# Minibinder design review: 6-carboxy-5,6,7,8-tetrahydropterin synthase

The target was 6-carboxy-5,6,7,8-tetrahydropterin synthase from Phycisphaerae.

Target sequence: MPHYELTLLAEFSAAHQLRLPDGSMEPLHGHNWQVEACIEGSGLAVSGWLADFTVLQPQLDAIVAELHDRHLNEHPAFAHINPTTEHVARHIAERLSVGIAHGLRVGWVRVWETRRCAASYHP

Starting binder: GVLSAEEIEESMEELIDKGYSFNKILRIMKRRLGVDNIAEAVDYLNKNLPNFQEFVAEYERRRRRRRR

Predicted structure:
């Protein structure tokens, strides 16, 4: 059965401070994160598309806007968990999964902490 | 204008003493520094305010006390 993937992009700016293994905190610093979200499915509409990008993009944009210009350690999603790039990717994937239409699923979310380093979460 | 290190320090002390969340402090400093986003604001503060990380640590100490 054919399988289709749609990729959507977003970005946000935030600060975070990770707890290190020795219990100390690293210095607070910021990143401009790049986000890739993959939506998957197999059933095309009569129109020939898997899903309408103009419907999907605002869903992703709203999720990342809620992270934008924030100190992530103060965000409720990270109150009891280090705001690592891995956990950011998981948070976005989980939030996107709640809103996605039936017949579609989040295949993965990849978050680039820098131009060279990313973490991916596959539900 | 460009804020001096002393002006930045006074701003930080003022905002912390007002009891704002650190998110709000950073957003205010973003505007006062004239930068486009939080990442730039934090980078600027790290480079231009030698005791910035002491403010971060002090804020965390005060926040922990209020949660008790």
């Amino acid at each position: 059965m054919p399988h289709y993937e749609l990729t959507l992009l977003a970005e946000f700016s935030a600060a975070h401070q990770l707890r290190l293994p020795d219990g100390s905190m690293e210095p607070l610093h910021g990143h401009n994160w790049q986000v890739e979200a993959c939506i998957e499915g197999s059933g095309l509409a009569v129109s020939g598309w898997l899903a309408d990008f103009t419907v999907l993009q605002p869903q992703l944009d709203a999720i990342v806007a809620e992270l934008h210009d924030r100190h992530l350690n103060e965000h409720p999603a990270f109150a009891h968990i280090n705001p690592t790039t891995e956990h950011v990717a998981r948070h976005i994937a989980e939030r996107l999964s709640v809103g996605i239409a039936h017949g579609l699923r989040v295949g993965w979310v990849r978050v680039w902490e820098t131009r060279r380093c990313a973490a991916s979460y596959h539900p | 204008g460009v804020l001096s290190a002393e002006e930045i320090e006074e701003s930080m002390e003022e905002l912390i003493d007002k009891g704002y969340s650190f998110n709000k402090i950073l957003r205010i400093m973003k505007r006062r520094l004239g930068v486009d986003n939080i990442a730039e604001a934090v980078d600027y503060l790290n480079k231009n305010l030698p005791n910035f990380q002491e403010f971060v640590a002090e804020y965390e100490r005060r926040r922990r006390r209020r949660r008790r």

All structures and binding outcomes here were computed, not measured.

## Round 1: N23Y

Binder Asn23, in helix 2, lay against target Arg70 and His71 and hydrogen-bonded to the His71 backbone and, through its own backbone, to Glu74. Once N23Y was introduced, the design became a weaker predicted binder than its parent, the starting sequence, which was kept. No reliable placement emerged; the ring may have been too bulky for this site.

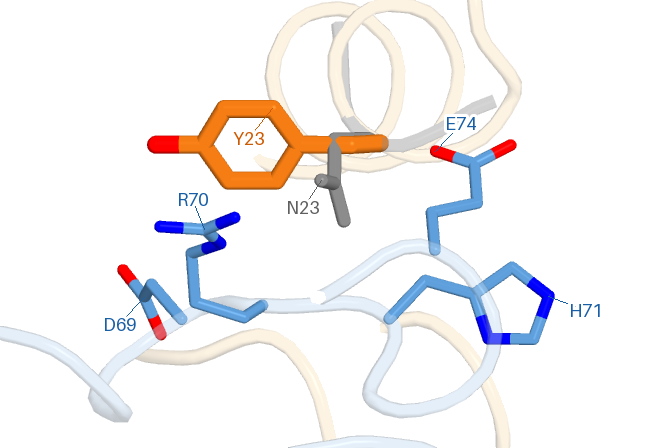
N23Y near target Asp69, Arg70, His71 and Glu74, with the old side chain gray, the new one orange and target residues blue. Throughout, dashed lines are the polar contacts of just the one model drawn; the text goes by what most predictions agree on, which may be fewer bonds.

## Round 2: V56S

Binder Val56, in helix 4, rested on target Leu28. For V56S, the predicted verdict was unfavorable, and the parent stayed. Serine hydrogen-bonded to target Gln17 instead, and new packing appeared elsewhere, but these gains apparently did not repay the lost hydrophobic contact.

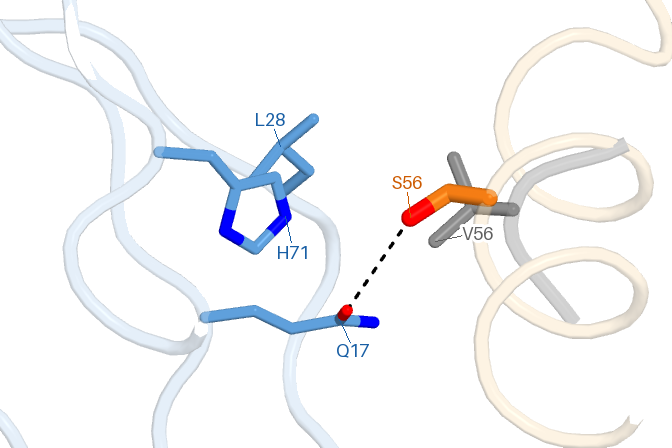
V56S with target Gln17, Leu28 and His71.

## Round 3: N23D + N37V + F52Y

Binder Asn23 lay along target Arg70 and His71, loop residue Asn37 hydrogen-bonded to target Ser13, and Phe52 in helix 4 touched target Leu28. The predicted effect of these mutations on binding was detrimental, and they were dropped. The complex was too uncertain to interpret. Aspartate's charge near target Asp69 and Glu74 was one possible cause among the three.

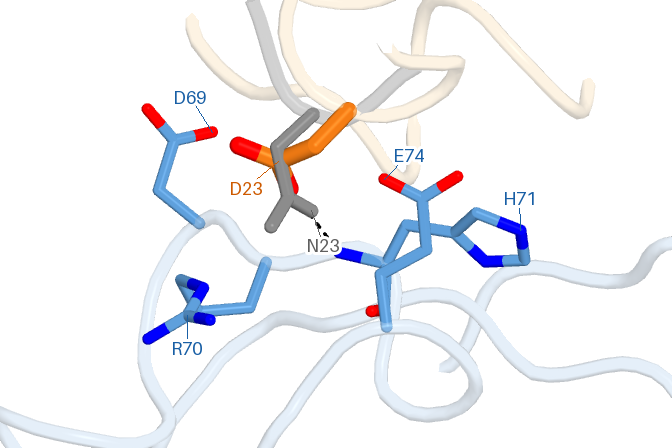
N23D with target Asp69, Arg70, His71 and Glu74.

## Round 4: I38E

Binder Ile38, in helix 3, nestled against target Ala14, Ala15 and Asp69, its backbone hydrogen-bonding to Asp69. With I38E in the binder, predicted binding went down sharply, so the parent remained. No dependable pose was found. A carboxylate probably suited neither the nonpolar alanines nor the like-charged aspartate.

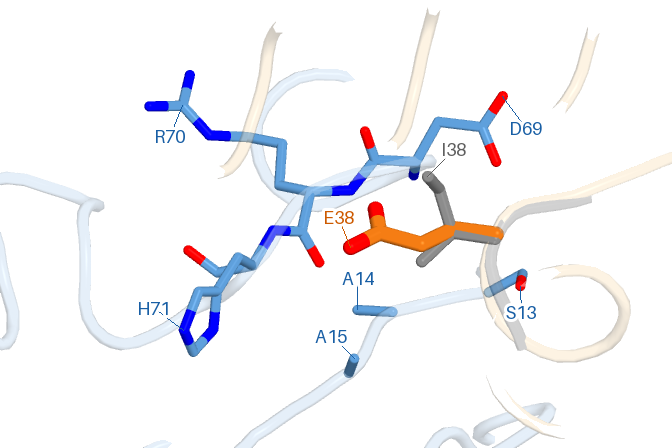
I38E with target Ala14, Ala15 and Asp69.

## Round 5: F22R + K30H + Q53M

In helix 2, binder Phe22 contacted target Leu28 and His71, and Lys30 formed a salt bridge with target Asp69. In helix 4, Gln53 touched target Pro27 and hydrogen-bonded to the Leu28 backbone. Together the mutations made predicted binding weaker and were discarded. The model could not place the binder confidently, and lost packing, charge pairing or hydrogen bonding could each have contributed.

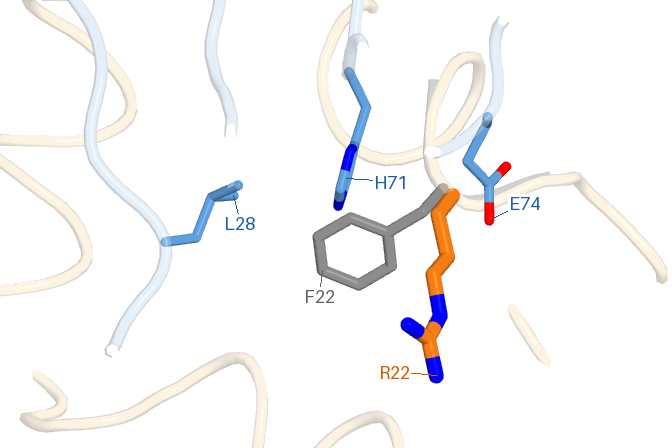
F22R with target Leu28, His71 and Glu74.

## Round 6: S21T + F22M

Binder loop residue Ser21 only grazed target Glu74, while Phe22 sat on target Leu28 and His71 with a backbone hydrogen bond to Glu74. Once S21T + F22M was introduced, the design became a tighter predicted binder and the new parent. Both positions kept their contacts, and binder Ile38 gained packing against target Arg70. Flexible methionine may have fitted better, though neither mutation was tested alone.

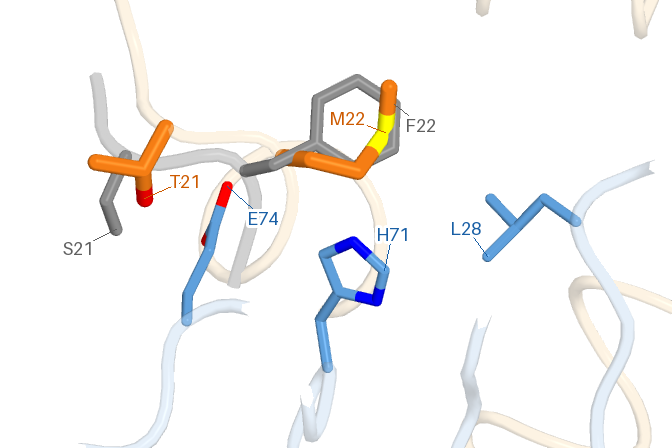
S21T + F22M with target Leu28, His71 and Glu74.

## Round 7: A39V + F52Y

Binder Ala39, in helix 3, sat against target Gly30 and His31, and Phe52 against target Leu28. The predicted verdict on A39V + F52Y was strongly unfavorable, and the parent stood. Valine also reached target Ser13 and Ala14, but tyrosine scarcely met Leu28. Binder Val42 and Gln53 lost their Leu28 packing, and Asn37 its bond to target Ser13. Either larger side chain might have displaced the binder.

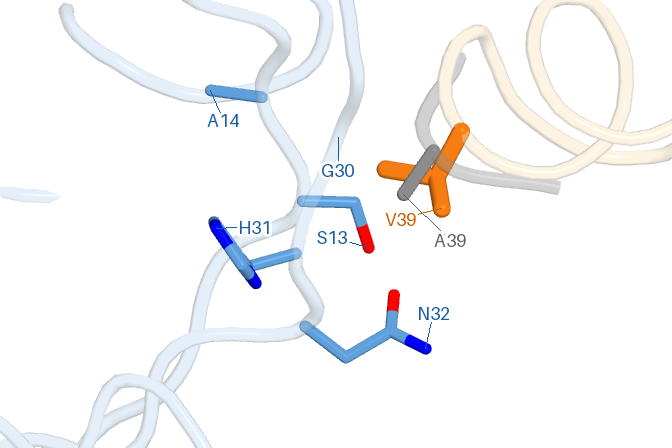
A39V with target Ser13, Ala14, Gly30 and His31.

## Round 8: N46W + F52M + Q53I

Binder Asn46, in helix 3, and Gln53 both hydrogen-bonded to the backbone of target Leu28. Phe52 packed on that leucine, as did Gln53, which also touched target Pro27. The effect on modelled binding was severely detrimental, and the set was rejected. Tryptophan kept the hydrogen bond and reached Pro27, but methionine only brushed Leu28, isoleucine made no lasting contact, and binder Val56 lost its packing. The cluster around Leu28 had apparently loosened.

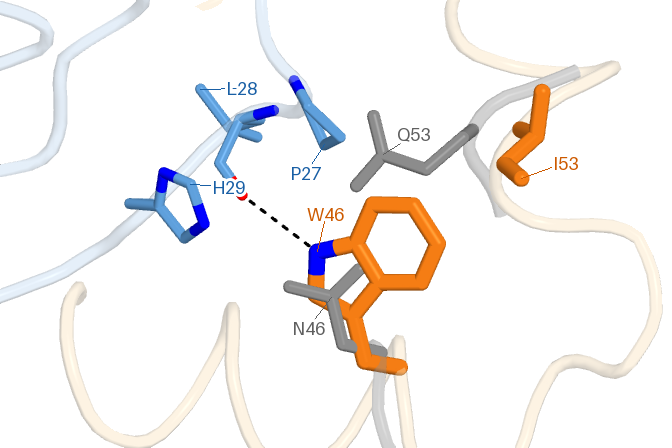
N46W and Q53I with target Pro27, Leu28 and His29.

## Round 9: I38N

Binder Ile38 now leaned on target Asp69 and Arg70, retaining its backbone bond to Asp69. With I38N, predicted binding went down, and the parent was retained. Asparagine added hydrogen bonds to both residues' backbones, but binder Asn23 lost its Arg70 packing and Arg27 its bond to the Asp69 backbone. As with glutamate, a polar group seemed a poor replacement for a hydrophobic one.

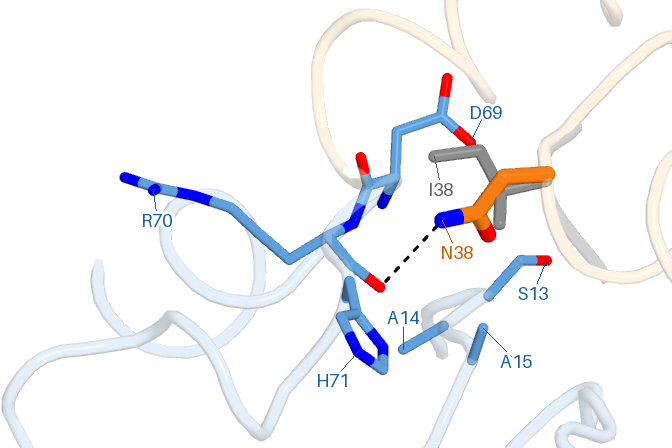
I38N with target Ala14, Asp69 and Arg70.

## Round 10: N37Y + I38D + A39T

These consecutive binder residues met target Ser13 (Asn37), Asp69 and Arg70 (Ile38), and Gly30 and His31 (Ala39). The triple mutation made predicted binding much weaker and was abandoned. No trustworthy pose resulted. An acid beside target Asp69 echoed round 4, although the other mutations could have shared the blame.

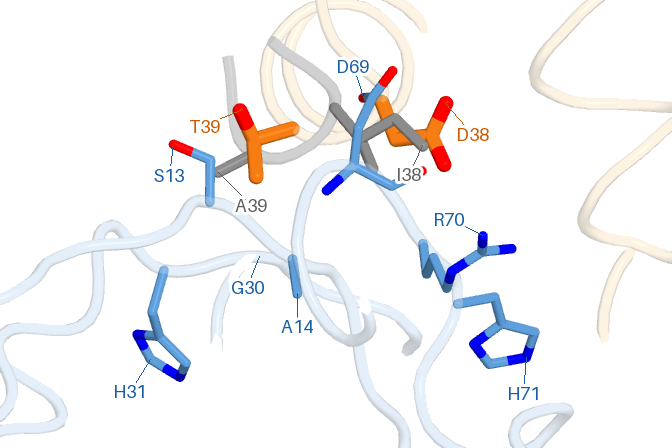
I38D and A39T with target Gly30, His31, Asp69 and Arg70.

## Round 11: Y59W

Binder Tyr59, in helix 4, hydrogen-bonded to target Glu74. Once Y59W was introduced, the design was predicted to bind more tightly and became the parent. Tryptophan traded that bond for packing on target His71 and Glu74, while binder Asn23 gained hydrogen bonds to target Arg70 and the Asp69 backbone. The broader ring probably covered this surface better.

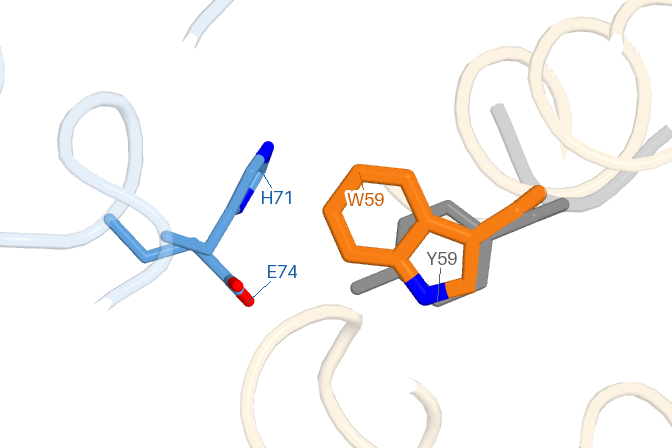
Y59W with target His71 and Glu74.

## Round 12: R27H

Binder Arg27, in helix 2, hydrogen-bonded to the backbone of target Asp69, close to the like-charged Arg70. The computed verdict on R27H was neutral, leaving the parent in place. Histidine kept the bond and packed on Asp69, but binder Asn23 lost its Asp69 and Arg70 contacts, perhaps offsetting any relief from repulsion.

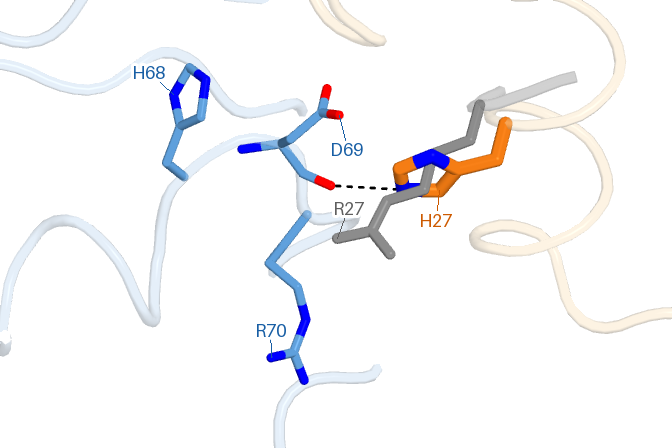
R27H with target His68, Asp69 and Arg70.

## Round 13: D43A

Binder Asp43, in helix 3, had no persistent target contact. The predicted effect of D43A was neutral, and it was not adopted. Alanine made no lasting contact either, suggesting that the position contributed little.

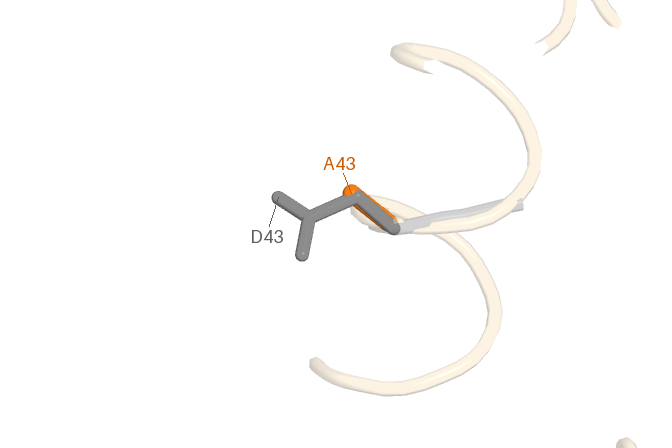
D43A, with no target residue near enough to draw.

## Round 14: M22Y + N37Y + Q53M

Binder Met22 spanned target Leu28 and His71, Asn37 hydrogen-bonded to target Ser13, and Gln53 engaged target Pro27 and Leu28. With these mutations, predicted binding fell steeply, so the parent stayed. Binder Tyr22 and Met53 both lacked Leu28 contact, Tyr37 packed on target Ser13 and Asn32 without the hydrogen bond, and Asn23 lost several contacts. Retreat from Leu28 may have mattered, but no single mutation was isolated.

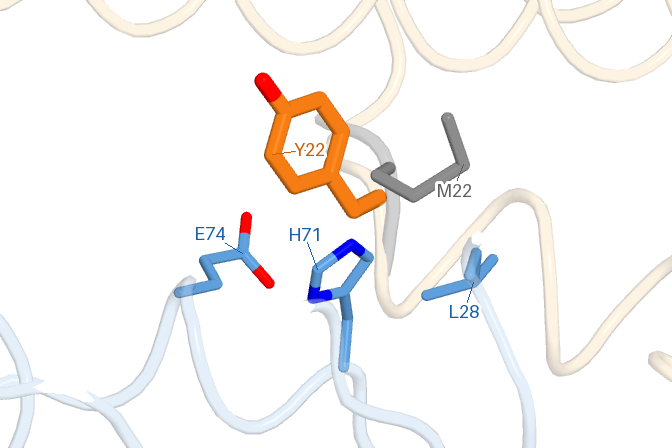
M22Y with target Leu28, His71 and Glu74.

## Round 15: N46I + E60M + R67K

Binder Asn46 hydrogen-bonded to the target Leu28 backbone. In helix 4, Glu60 bonded to target Gln17, and Arg67 had no regular partner. The mutations made predicted binding essentially no different and were not kept. Isoleucine only skimmed target Leu28 and His29, and lysine stayed unengaged. Methionine's packing on target Gln17 and Met25 possibly compensated for the lost bonds.

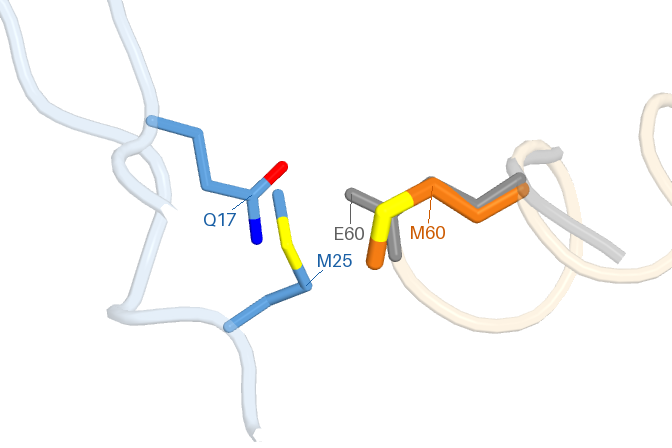
E60M with target Gln17 and Met25.

## Round 16: E60I + R63E

Binder Glu60 hydrogen-bonded to target Gln17, and Arg63, further along helix 4, lightly touched target Asn73 and Glu74. Once E60I + R63E was introduced, predicted binding was neither tighter nor weaker, and the parent continued. Isoleucine grazed target Gln17 and Met25, and glutamate found no stable partner. The Gln17 bond appeared dispensable.

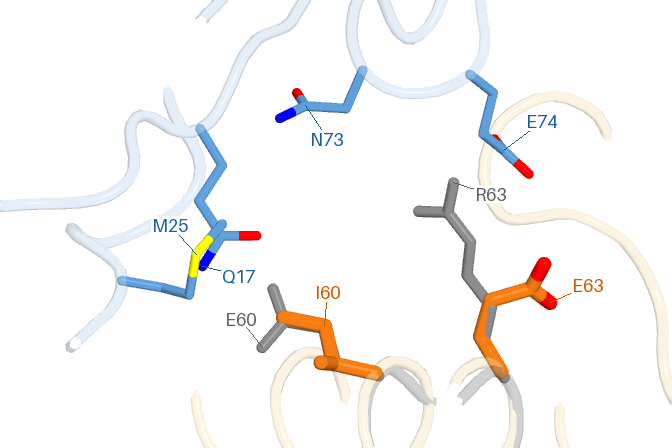
E60I + R63E with target Gln17, Met25, Asn73 and Glu74.

## Round 17: N23T + I38V + E60R

Binder Asn23 hydrogen-bonded to target Asp69, Arg70, His71 and Glu74. Ile38 packed on target Ala14, Asp69 and Arg70, and Glu60 bonded to target Gln17. The predicted verdict on the trio was favorable, and it was carried forward. Threonine kept the His71 and Glu74 bonds and Arg70 packing, valine held on to Asp69, and arginine lay against target Met25. Binder Arg27 gained a bond to the target His68 backbone, and Asn37 one to target Asn32. Smaller residues at 23 and 38 may have allowed closer seating, but individual contributions were unresolved.

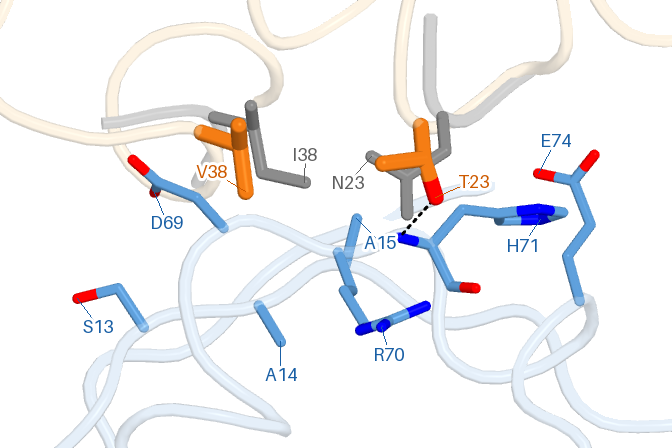
N23T and I38V with target Ala14, Asp69, Arg70, His71 and Glu74.

## The best design

The best design carried S21T + F22M + N23T + I38V + Y59W + E60R. It had a confidently modelled interface and was predicted to bind far better than the start.

Best sequence: GVLSAEEIEESMEELIDKGYTMTKILRIMKRRLGVDNVAEAVDYLNKNLPNFQEFVAEWRRRRRRRRR

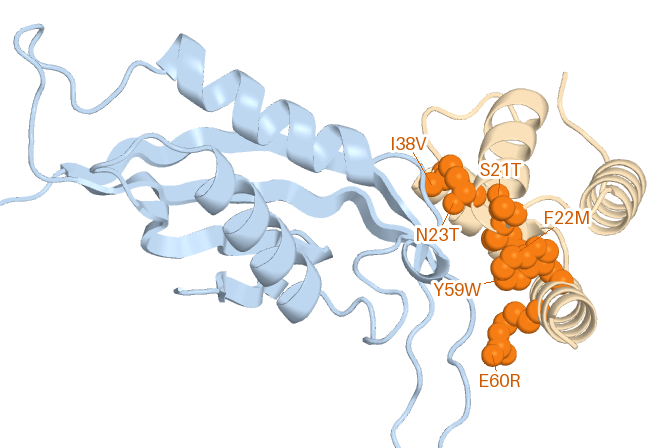
The final complex, with the target pale blue, the binder pale orange and changed side chains as orange spheres.

## What this target wants

The predictions favored hydrophobic cover for target Leu28 from binder Met22, Val42, Phe52 and Val56, with Asn46 and Gln53 hydrogen-bonding to its backbone. Serine at 56 fared worse, as did every combination altering 52 or 53.

Along target Asp69 to Glu74, they favored isoleucine or valine at binder position 38, a compact neutral residue such as threonine or asparagine at 23, and tryptophan at 59. Binder Lys30 retained its salt bridge to target Asp69. They disfavored tyrosine at 23 and polar residues, especially acids, at 38.

Against target Ser13 and Gly30 to Asn32, the predictions favored keeping hydrogen-bonding Asn37 and small Ala39 in the binder, though replacements were tested only in combinations. Binder positions 27, 43, 60, 63 and 67 looked more tolerant, and extra hydrogen bonds did not make up for lost hydrophobic side chains at 38 or 56.